# Editing an antibody Fv against bacterial acyl carrier protein

The target is a bacterial acyl carrier protein: MTRDEIIAGVNEILIEGFEVEPGVLKPEADLREDLELDSLDAVDLVVALEKKFKFRIQEPDARAMKKLGDIYDYIEKRPGGRKEEKSE

The starting Fv, with each chain numbered sequentially: VH: QVQLQQSGTELKKPGASVKISCKATGYTFTAHAIEWIKQRPGHGLEWIGEIYPGFGRTNYNENFKGKATFTANTSSNTVYMQLSSLTSEDSAVYYCARESVFIPFAYWGQGTLVTVSA VL: DIVMTQSQKFMSTSVGDRVSVTCKASQNIYRFLAWYQEKPGQSPKTLIYSVSRRYSGVPDRFTGSASGTDFTLTITNVQSEDLAEYFCQQEESFTYTFGGGTKLEIK

Predicted structure:
Amino acid sequence: MTRDEIIAGVNEILIEGFEVEPGVLKPEADLREDLELDSLDAVDLVVALEKKFKFRIQEPDARAMKKLGDIYDYIEKRPGGRKEEKSE
Amino acid sequence: QVQLQQSGTELKKPGASVKISCKATGYTFTAHAIEWIKQRPGHGLEWIGEIYPGFGRTNYNENFKGKATFTANTSSNTVYMQLSSLTSEDSAVYYCARESVFIPFAYWGQGTLVTVSA
Amino acid sequence: DIVMTQSQKFMSTSVGDRVSVTCKASQNIYRFLAWYQEKPGQSPKTLIYSVSRRYSGVPDRFTGSASGTDFTLTITNVQSEDLAEYFCQQEESFTYTFGGGTKLEIK
């Protein structure tokens, strides 16, 4: 899975599921301040990411993500060995 | 508005194959998975698997590996399910459904009846 | 696979009654439980997701609840249009599974 595919998938979750304006979706955007996601949104976002990308996100990792770019980076690096597509 | 239009009723003999289409409109085709569901009278609903057109990825229920194959055509916004080596057990209504962020089967197609009889 | 069991295959009730459809999971599925309604001649539609959250347009008389691995869809003030089959479904695992369904008949 390429970084561009990850960005597209994450951004679609935010646009459709959380009604975030496309114009604010930048890697430096703060999830709370710029995307206006509250703590309830954070729980729902973690679930949505897990389902789309087919791996579990550990709670400490979820709490460490502050900016949109952190989400892209986390998915791209994918910690742990969940059953998913592997890079060759 | 999201719409899923499936191909029509199929009558097949045992041993044949069938290909069911699901044309998606009203959303960005590559942004969501399409799920496939089997419904037999008295047997309820059974998830067959999913296709992510944007990722080029498929996930199959283990019970349908070797039976079902998913493909997509992004230029026509259409997904396909092929069922191989048909038996009477494959006689069912087959649905496609689009996932939503919080709901795995948010929008359903109208269903496609497949009847397999000698 | 996570087995979802709806032990009551058929239920009969009357307009104005209160009815409960039950579903049991074979293991802990937390809040990852949805209910679907399939009316005769129609495709299924989502009623409830995340145990108790009503999908858009679903009347207040449909409510969902859980106790451990036991899940309940409650319909109060039953209406004639509630004639349908009701399915639970889990999404805790990446292999989605459904209950066997409960057909509700209205007299």

Every structure and outcome here comes from computation, and nothing has been measured experimentally.

1. The first design is heavy-chain Ala31Val + Val101Thr. Ala31, in CDR-H1, rests against target Glu12 and makes a backbone hydrogen bond to target Lys52, while Val101, in CDR-H3, lies against target Ile13 and Gly17. The pair outperforms the start in silico and becomes the reference, the best design so far and the base for further edits. Val31 keeps the old contacts and adds target Ala8. Thr101 stays on target Gly17 and hydrogen bonds to target Glu16 through both side chain and backbone. Threonine offers a hydroxyl in roughly valine's shape, which plausibly suits this partly polar spot, but either edit could be responsible.

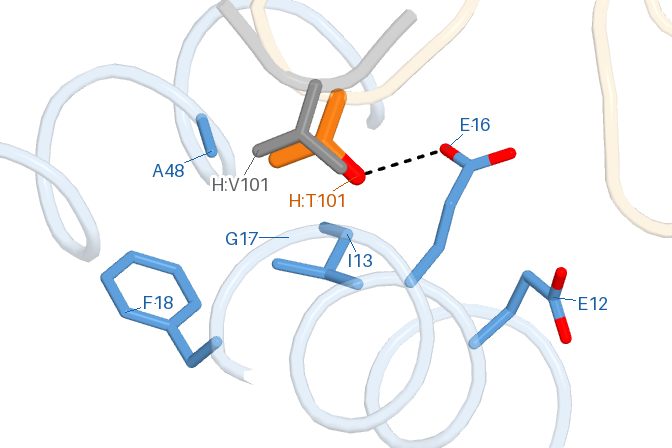
Heavy-chain Val101Thr, with the old side chain in gray, the new one in orange, and target residues including Ile13, Glu16 and Gly17 in blue. Dashes in these pictures mark polar contacts in a single prediction; only those that persist from model to model count as bonds in the text.

2. Light-chain Glu91Ala trims a CDR-L3 residue that meets target Lys51 through packing, a salt bridge and a backbone hydrogen bond. The prediction is essentially unchanged, so the reference stays. Ala91 retains the backbone bond, and light-chain Glu92 gains one to the same lysine. The salt bridge seems to be worth little overall, perhaps because pairing the charges barely repays the cost of stripping their water.

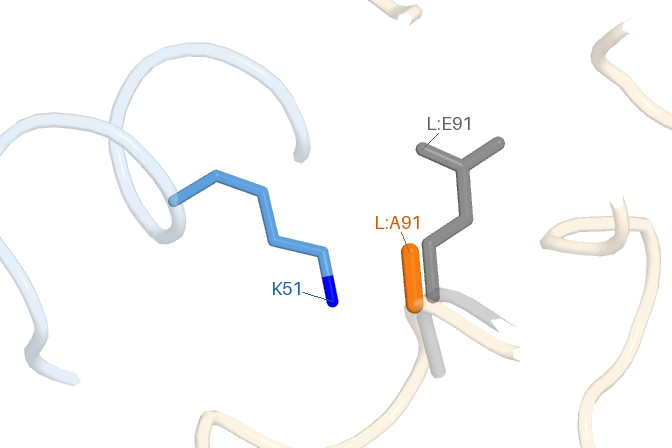
Light-chain Glu91Ala beside target Lys51.

3. Heavy-chain Glu50Lys + light-chain Phe32Asp changes a CDR-H2 salt bridge partner of target Lys54 and a CDR-L1 ring that covers target Val47. The result is a large predicted loss, and the edits are dropped. The model cannot place this variant reliably on the target. Both edits look unfavorable, since one points a positive charge at a lysine and the other puts a carboxylate against a hydrophobic side chain.

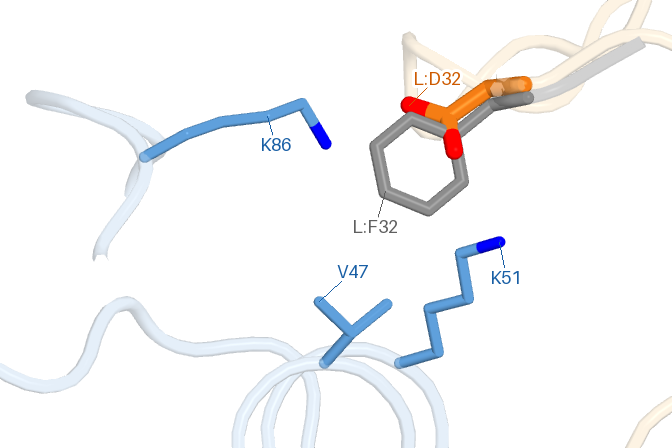
Light-chain Phe32Asp, laid onto the earlier design's pose, near target Val47 and Lys51.

4. Next is heavy-chain Thr101Asn + light-chain Arg31Asn. Thr101 holds target Glu16 and Gly17, and Arg31, in CDR-L1, forms a salt bridge with target Asp44. This design underperforms badly in silico and is set aside. No dependable binding geometry emerges. Asparagine lacks both threonine's branched shape and arginine's charge, so either substitution might explain it.

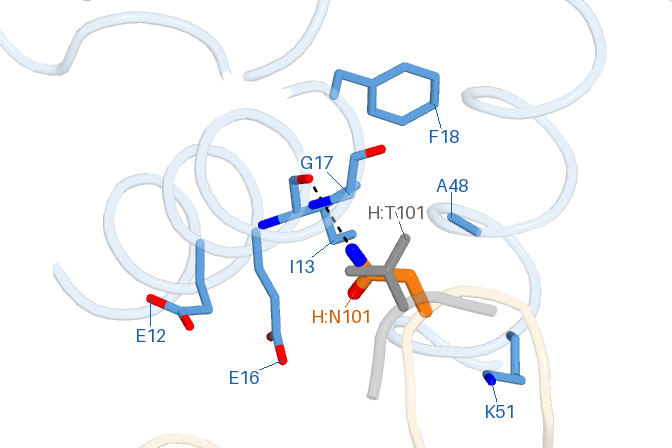
Heavy-chain Thr101Asn among target Ile13, Glu16, Gly17 and Phe18.

5. Heavy-chain Ser100Thr + Thr101Arg alters adjacent CDR-H3 residues. Ser100 only grazes target Glu16, whereas Thr101 hydrogen bonds to it and sits against target Gly17. A steep predicted loss leaves the reference in place. The modelled complex is too uncertain to read contacts from. My guess is that arginine is too long for a position so close to the target helix, though the added branch at 100 could also disturb the loop.

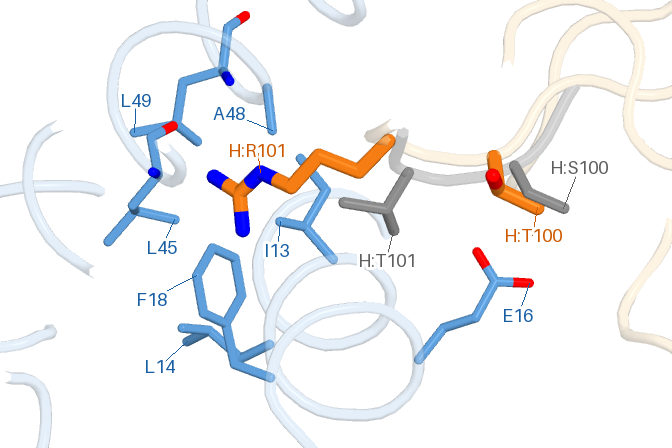
Heavy-chain Ser100Thr + Thr101Arg, laid onto the earlier design's pose, with target Ile13, Glu16, Phe18 and Ala48.

6. In heavy-chain Glu99Trp + light-chain Phe94Gln, the old CDR-H3 glutamate pairs with target Lys52, and the old CDR-L3 phenylalanine lies against target Lys54 and Arg56. The variant underperforms by a wide margin in silico and is not kept. Its placement on the target is unresolved. Trading a charge pair for a bulky indole could hurt, as could replacing a ring that suits the long aliphatic stems of lysine and arginine.

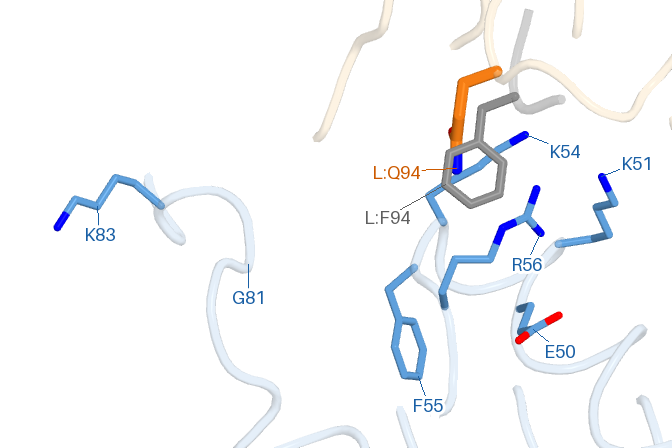
Light-chain Phe94Gln near target Lys54, Phe55 and Arg56.

7. Light-chain Ser93Gly removes a CDR-L3 side chain that has no consistent contact with the target. It brings a predicted gain and becomes the reference. Gly93 just brushes target Arg56, and light-chain Glu92 loses its backbone hydrogen bond to that residue, so the contacts do not explain the gain. Glycine may let the loop adopt a more comfortable backbone conformation.

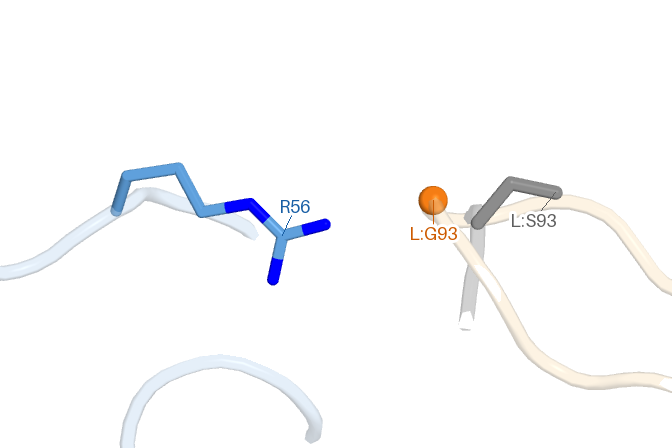
Light-chain Ser93Gly next to target Arg56.

8. Light-chain Phe94Gly removes the neighboring ring, which now spans target Lys54, Phe55 and Arg56. The predicted loss is large, and Phe94 stays. Without it, the model finds no convincing way to dock the Fv. Because this edit stands alone, it shows that position 94 matters, most likely for its broad packing surface, although a second consecutive glycine may also loosen the loop.

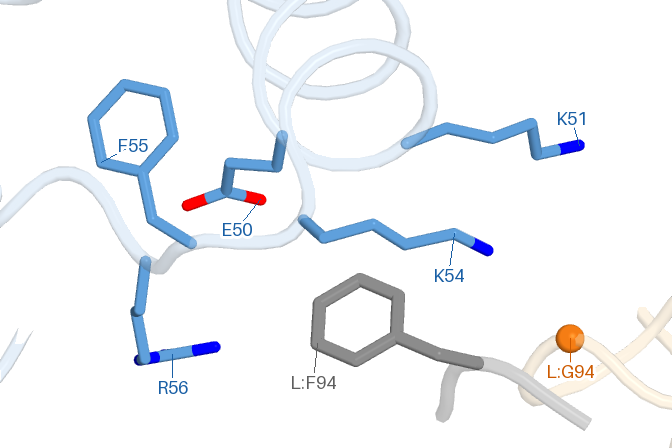
Light-chain Phe94Gly with target Glu50, Lys51, Lys54, Phe55 and Arg56.

9. Heavy-chain Gly54Tyr + light-chain Glu91Ala replaces a CDR-H2 glycine that skims target Glu5 and the glutamate that pairs with target Lys51. In silico it greatly underperforms the reference, which is retained. Tyr54 still only skims Glu5, while Ala91 and light-chain Gly93 make backbone hydrogen bonds to Lys51. These contacts hardly account for so large a drop. Glu91Ala was neutral in design 2, so the tyrosine may fit poorly among its present neighbors, or the edits may interact.

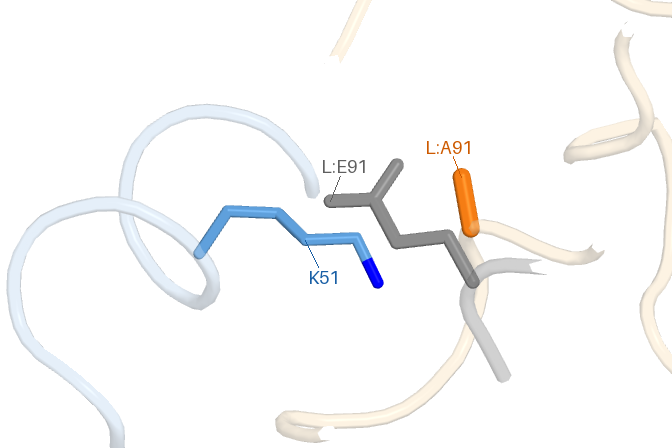
Light-chain Glu91Ala and target Lys51.

10. Heavy-chain Ser100Gln + Thr101Ile changes the serine at the fringe of target Glu16 and the threonine bonded to it. This gives a large predicted loss and is discarded. There is no trustworthy pose to inspect. Isoleucine lacks the hydroxyl, but so did the starting valine, which docked, so extra bulk at one or both positions seems the likelier cause.

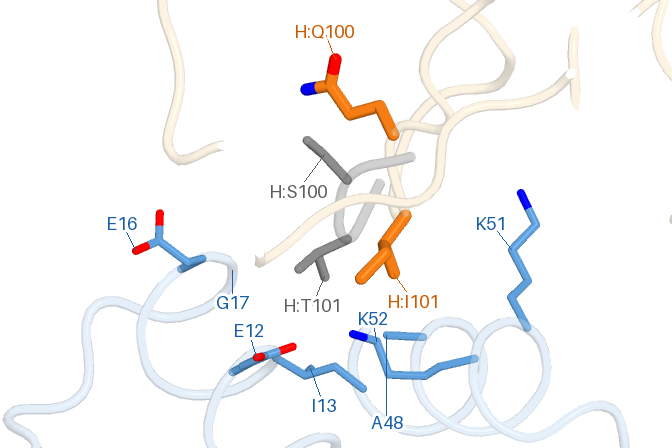
Heavy-chain Ser100Gln + Thr101Ile near target Glu12, Ile13, Glu16 and Gly17.

11. This design combines heavy-chain Tyr27Asn with light-chain Arg31Lys + Glu91Ala + Glu92Leu. Tyr27, in CDR-H1, makes no lasting target contact, and the light-chain residues form salt bridges with target Asp44, Lys51 and Arg56, respectively. The combination outperforms the reference in silico, and all four edits carry forward. Asn27 remains out of contact, Lys31 preserves the Asp44 bridge, and Ala91 and Leu92 make backbone hydrogen bonds to Lys51 and Arg56. Elsewhere, heavy-chain Val31 adds target Gly9, heavy-chain His32 switches from target Glu12 to Glu16, and heavy-chain Phe55 shifts from target Phe53 to Lys52. No single edit can take the credit, but the CDR-L3 salt bridges appear dispensable.

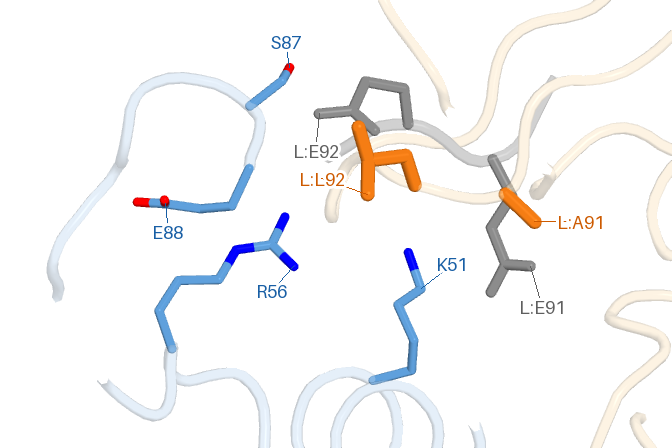
Light-chain Glu91Ala + Glu92Leu with target Lys51 and Arg56.

12. Heavy-chain Gly54Tyr + Arg57Ser edits CDR-H2, where Gly54 lightly touches target Glu5, and Arg57 leans on target Met1 while sitting near the like charge of target Arg78. A predicted gain makes this the new reference. Tyr54 now packs against target Glu5 and Ala8, and Ser57 has no persistent contact. Heavy-chain Tyr52 picks up target Lys54, while heavy-chain Arg98 loses its salt bridge to target Glu16. Removing Arg57 may relieve repulsion and give the tyrosine room it lacked in design 9, although the background has changed in other ways too.

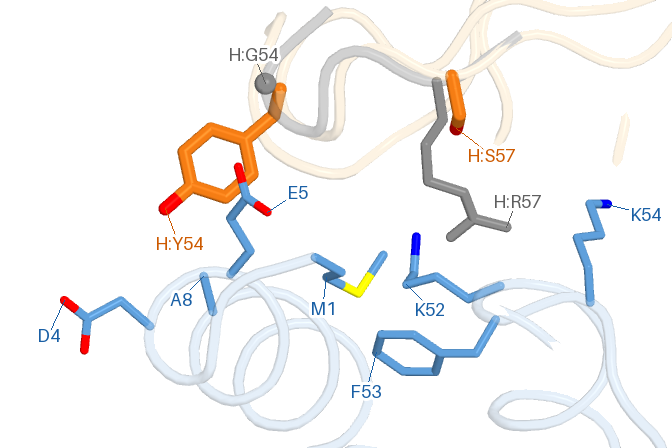
Heavy-chain Gly54Tyr + Arg57Ser near target Met1, Glu5, Ala8 and Lys54.

13. Light-chain Leu92Glu + Phe94Leu swaps a leucine in marginal contact with target Lys51 and Arg56, and the ring nestled among target Glu50, Lys51, Lys54, Phe55 and Arg56. The design underperforms sharply in silico and is not adopted. Glu92 restores the Arg56 salt bridge, but Leu94 scarcely reaches Lys54, and light-chain Tyr96 stops packing against Lys51. The recovered charge pair apparently cannot offset the lost packing, which suggests that position 94 needs a large, flat side chain as well as a hydrophobic one.

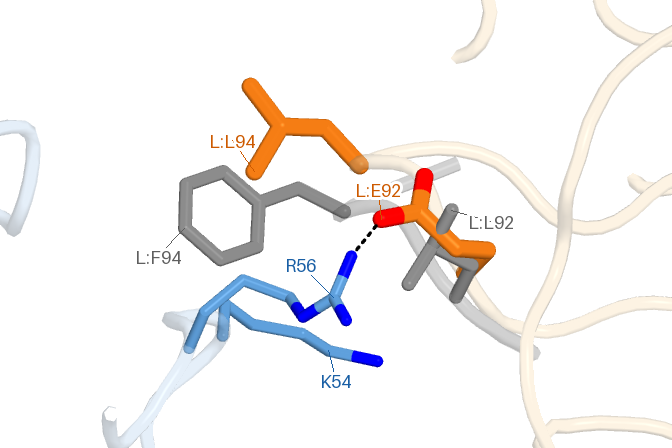
Light-chain Leu92Glu + Phe94Leu beside target Lys54 and Arg56, with the old binder laid onto the new pose.

14. Heavy-chain Thr101Val + light-chain Phe94Ser replaces the threonine on target Ile13, Glu16 and Gly17, along with the ring on the patch around target Phe55. The outcome is a large predicted loss, so the reference holds. The model does not settle on a clear complex. Since valine at 101 was compatible with the starting interface, Ser94 is the stronger suspect, though losing the threonine hydroxyl may contribute.

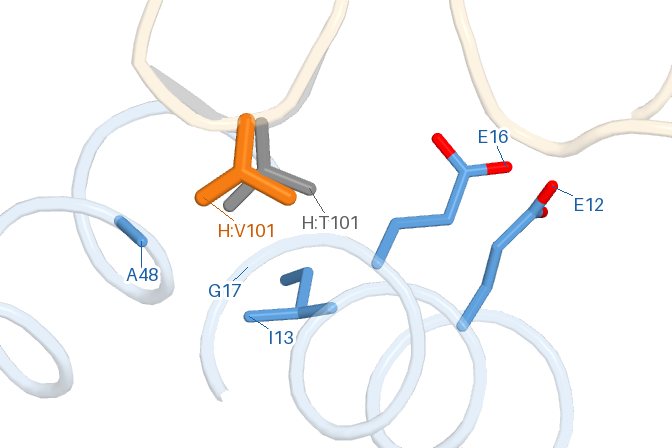
Heavy-chain Thr101Val facing target Ile13, Glu16 and Gly17.

15. Here heavy-chain Phe55Tyr + Thr101Ser joins light-chain Gly93Glu + Phe94Val. In the heavy chain, Phe55 covers target Met1, Glu5 and Lys52, and Thr101 contacts target Ile13, Glu16 and Gly17. In the light chain, Gly93 makes a backbone hydrogen bond to target Lys51, and Phe94 fills the patch around target Phe55. The set underperforms heavily in silico, and none of it is kept. With the docking uncertain, blame is hard to assign, but losing the ring at 94 fits the earlier pattern. The other substitutions cannot be judged separately.

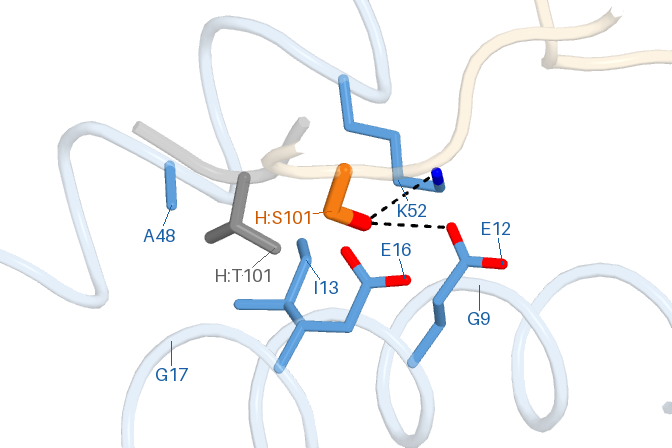
Heavy-chain Thr101Ser among target Glu12, Ile13, Glu16 and Gly17.

16. Light-chain Val51Ala + Leu92Ile changes a CDR-L2 residue with no regular target contact and the leucine that grazes target Lys51 and Arg56. It yields a predicted gain and takes over as the reference. Ala51 stays off the target, while Ile92 packs against target Val47. Branching closer to the backbone may steer the side chain toward that hydrophobic surface, though an indirect effect of Ala51 cannot be excluded.

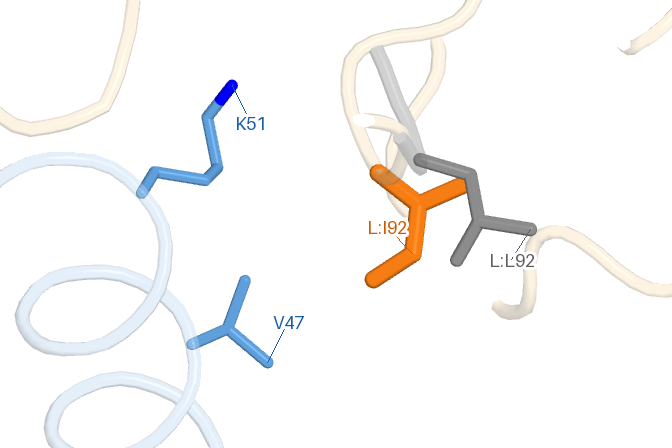
Light-chain Leu92Ile with target Val47 and Lys51.

Design 16 is the best overall, far outperforming the start in silico with a confidently predicted interface. It carries heavy-chain Tyr27Asn + Ala31Val + Gly54Tyr + Arg57Ser + Val101Thr and light-chain Arg31Lys + Val51Ala + Glu91Ala + Glu92Ile + Ser93Gly.

Its sequence is: VH: QVQLQQSGTELKKPGASVKISCKATGNTFTVHAIEWIKQRPGHGLEWIGEIYPYFGSTNYNENFKGKATFTANTSSNTVYMQLSSLTSEDSAVYYCARESTFIPFAYWGQGTLVTVSA VL: DIVMTQSQKFMSTSVGDRVSVTCKASQNIYKFLAWYQEKPGQSPKTLIYSASRRYSGVPDRFTGSASGTDFTLTITNVQSEDLAEYFCQQAIGFTYTFGGGTKLEIK

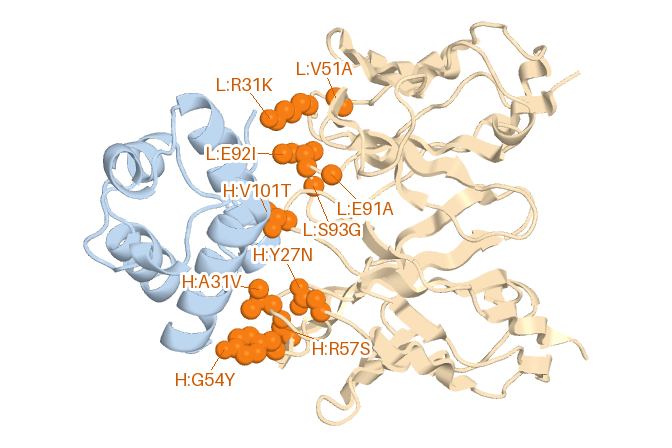
The whole final complex, with the target in pale blue, the binder in pale orange, and side chains that differ from the start as orange spheres.

So what does this target want? The predictions most clearly favor phenylalanine at light-chain 94, lying across target Glu50, Lys54, Phe55 and Arg56. They also favor a compact, branched residue at heavy-chain 101, where threonine fits against target Ile13 and Gly17 and hydrogen bonds to Glu16, although that position was never edited alone.

Around these, the favored design relies on nonpolar and aromatic packing. Heavy-chain Val31, Tyr54 and Phe55 cover the target's N-terminal stretch, with a small residue at heavy-chain 57 accompanying the tyrosine. Heavy-chain Phe102, which was never varied, sits on target Gly17, Phe18 and Asp44, and light-chain Phe32 and Ile92 share target Val47. Small residues suit light-chain 91 and 93. Complementary charges persist where heavy-chain Glu50 meets target Lys54, heavy-chain Glu99 meets target Lys52, and light-chain Lys31 meets target Asp44.

The predictions argue against removing the ring at light-chain 94. More tentatively, since those edits came in pairs, they also disfavor enlarging heavy-chain 100 and 101, putting a charge against target Val47, or breaking the retained charge pairs. Not every salt bridge needs saving, however, as the best predicted design does without those at light-chain 91 and 92.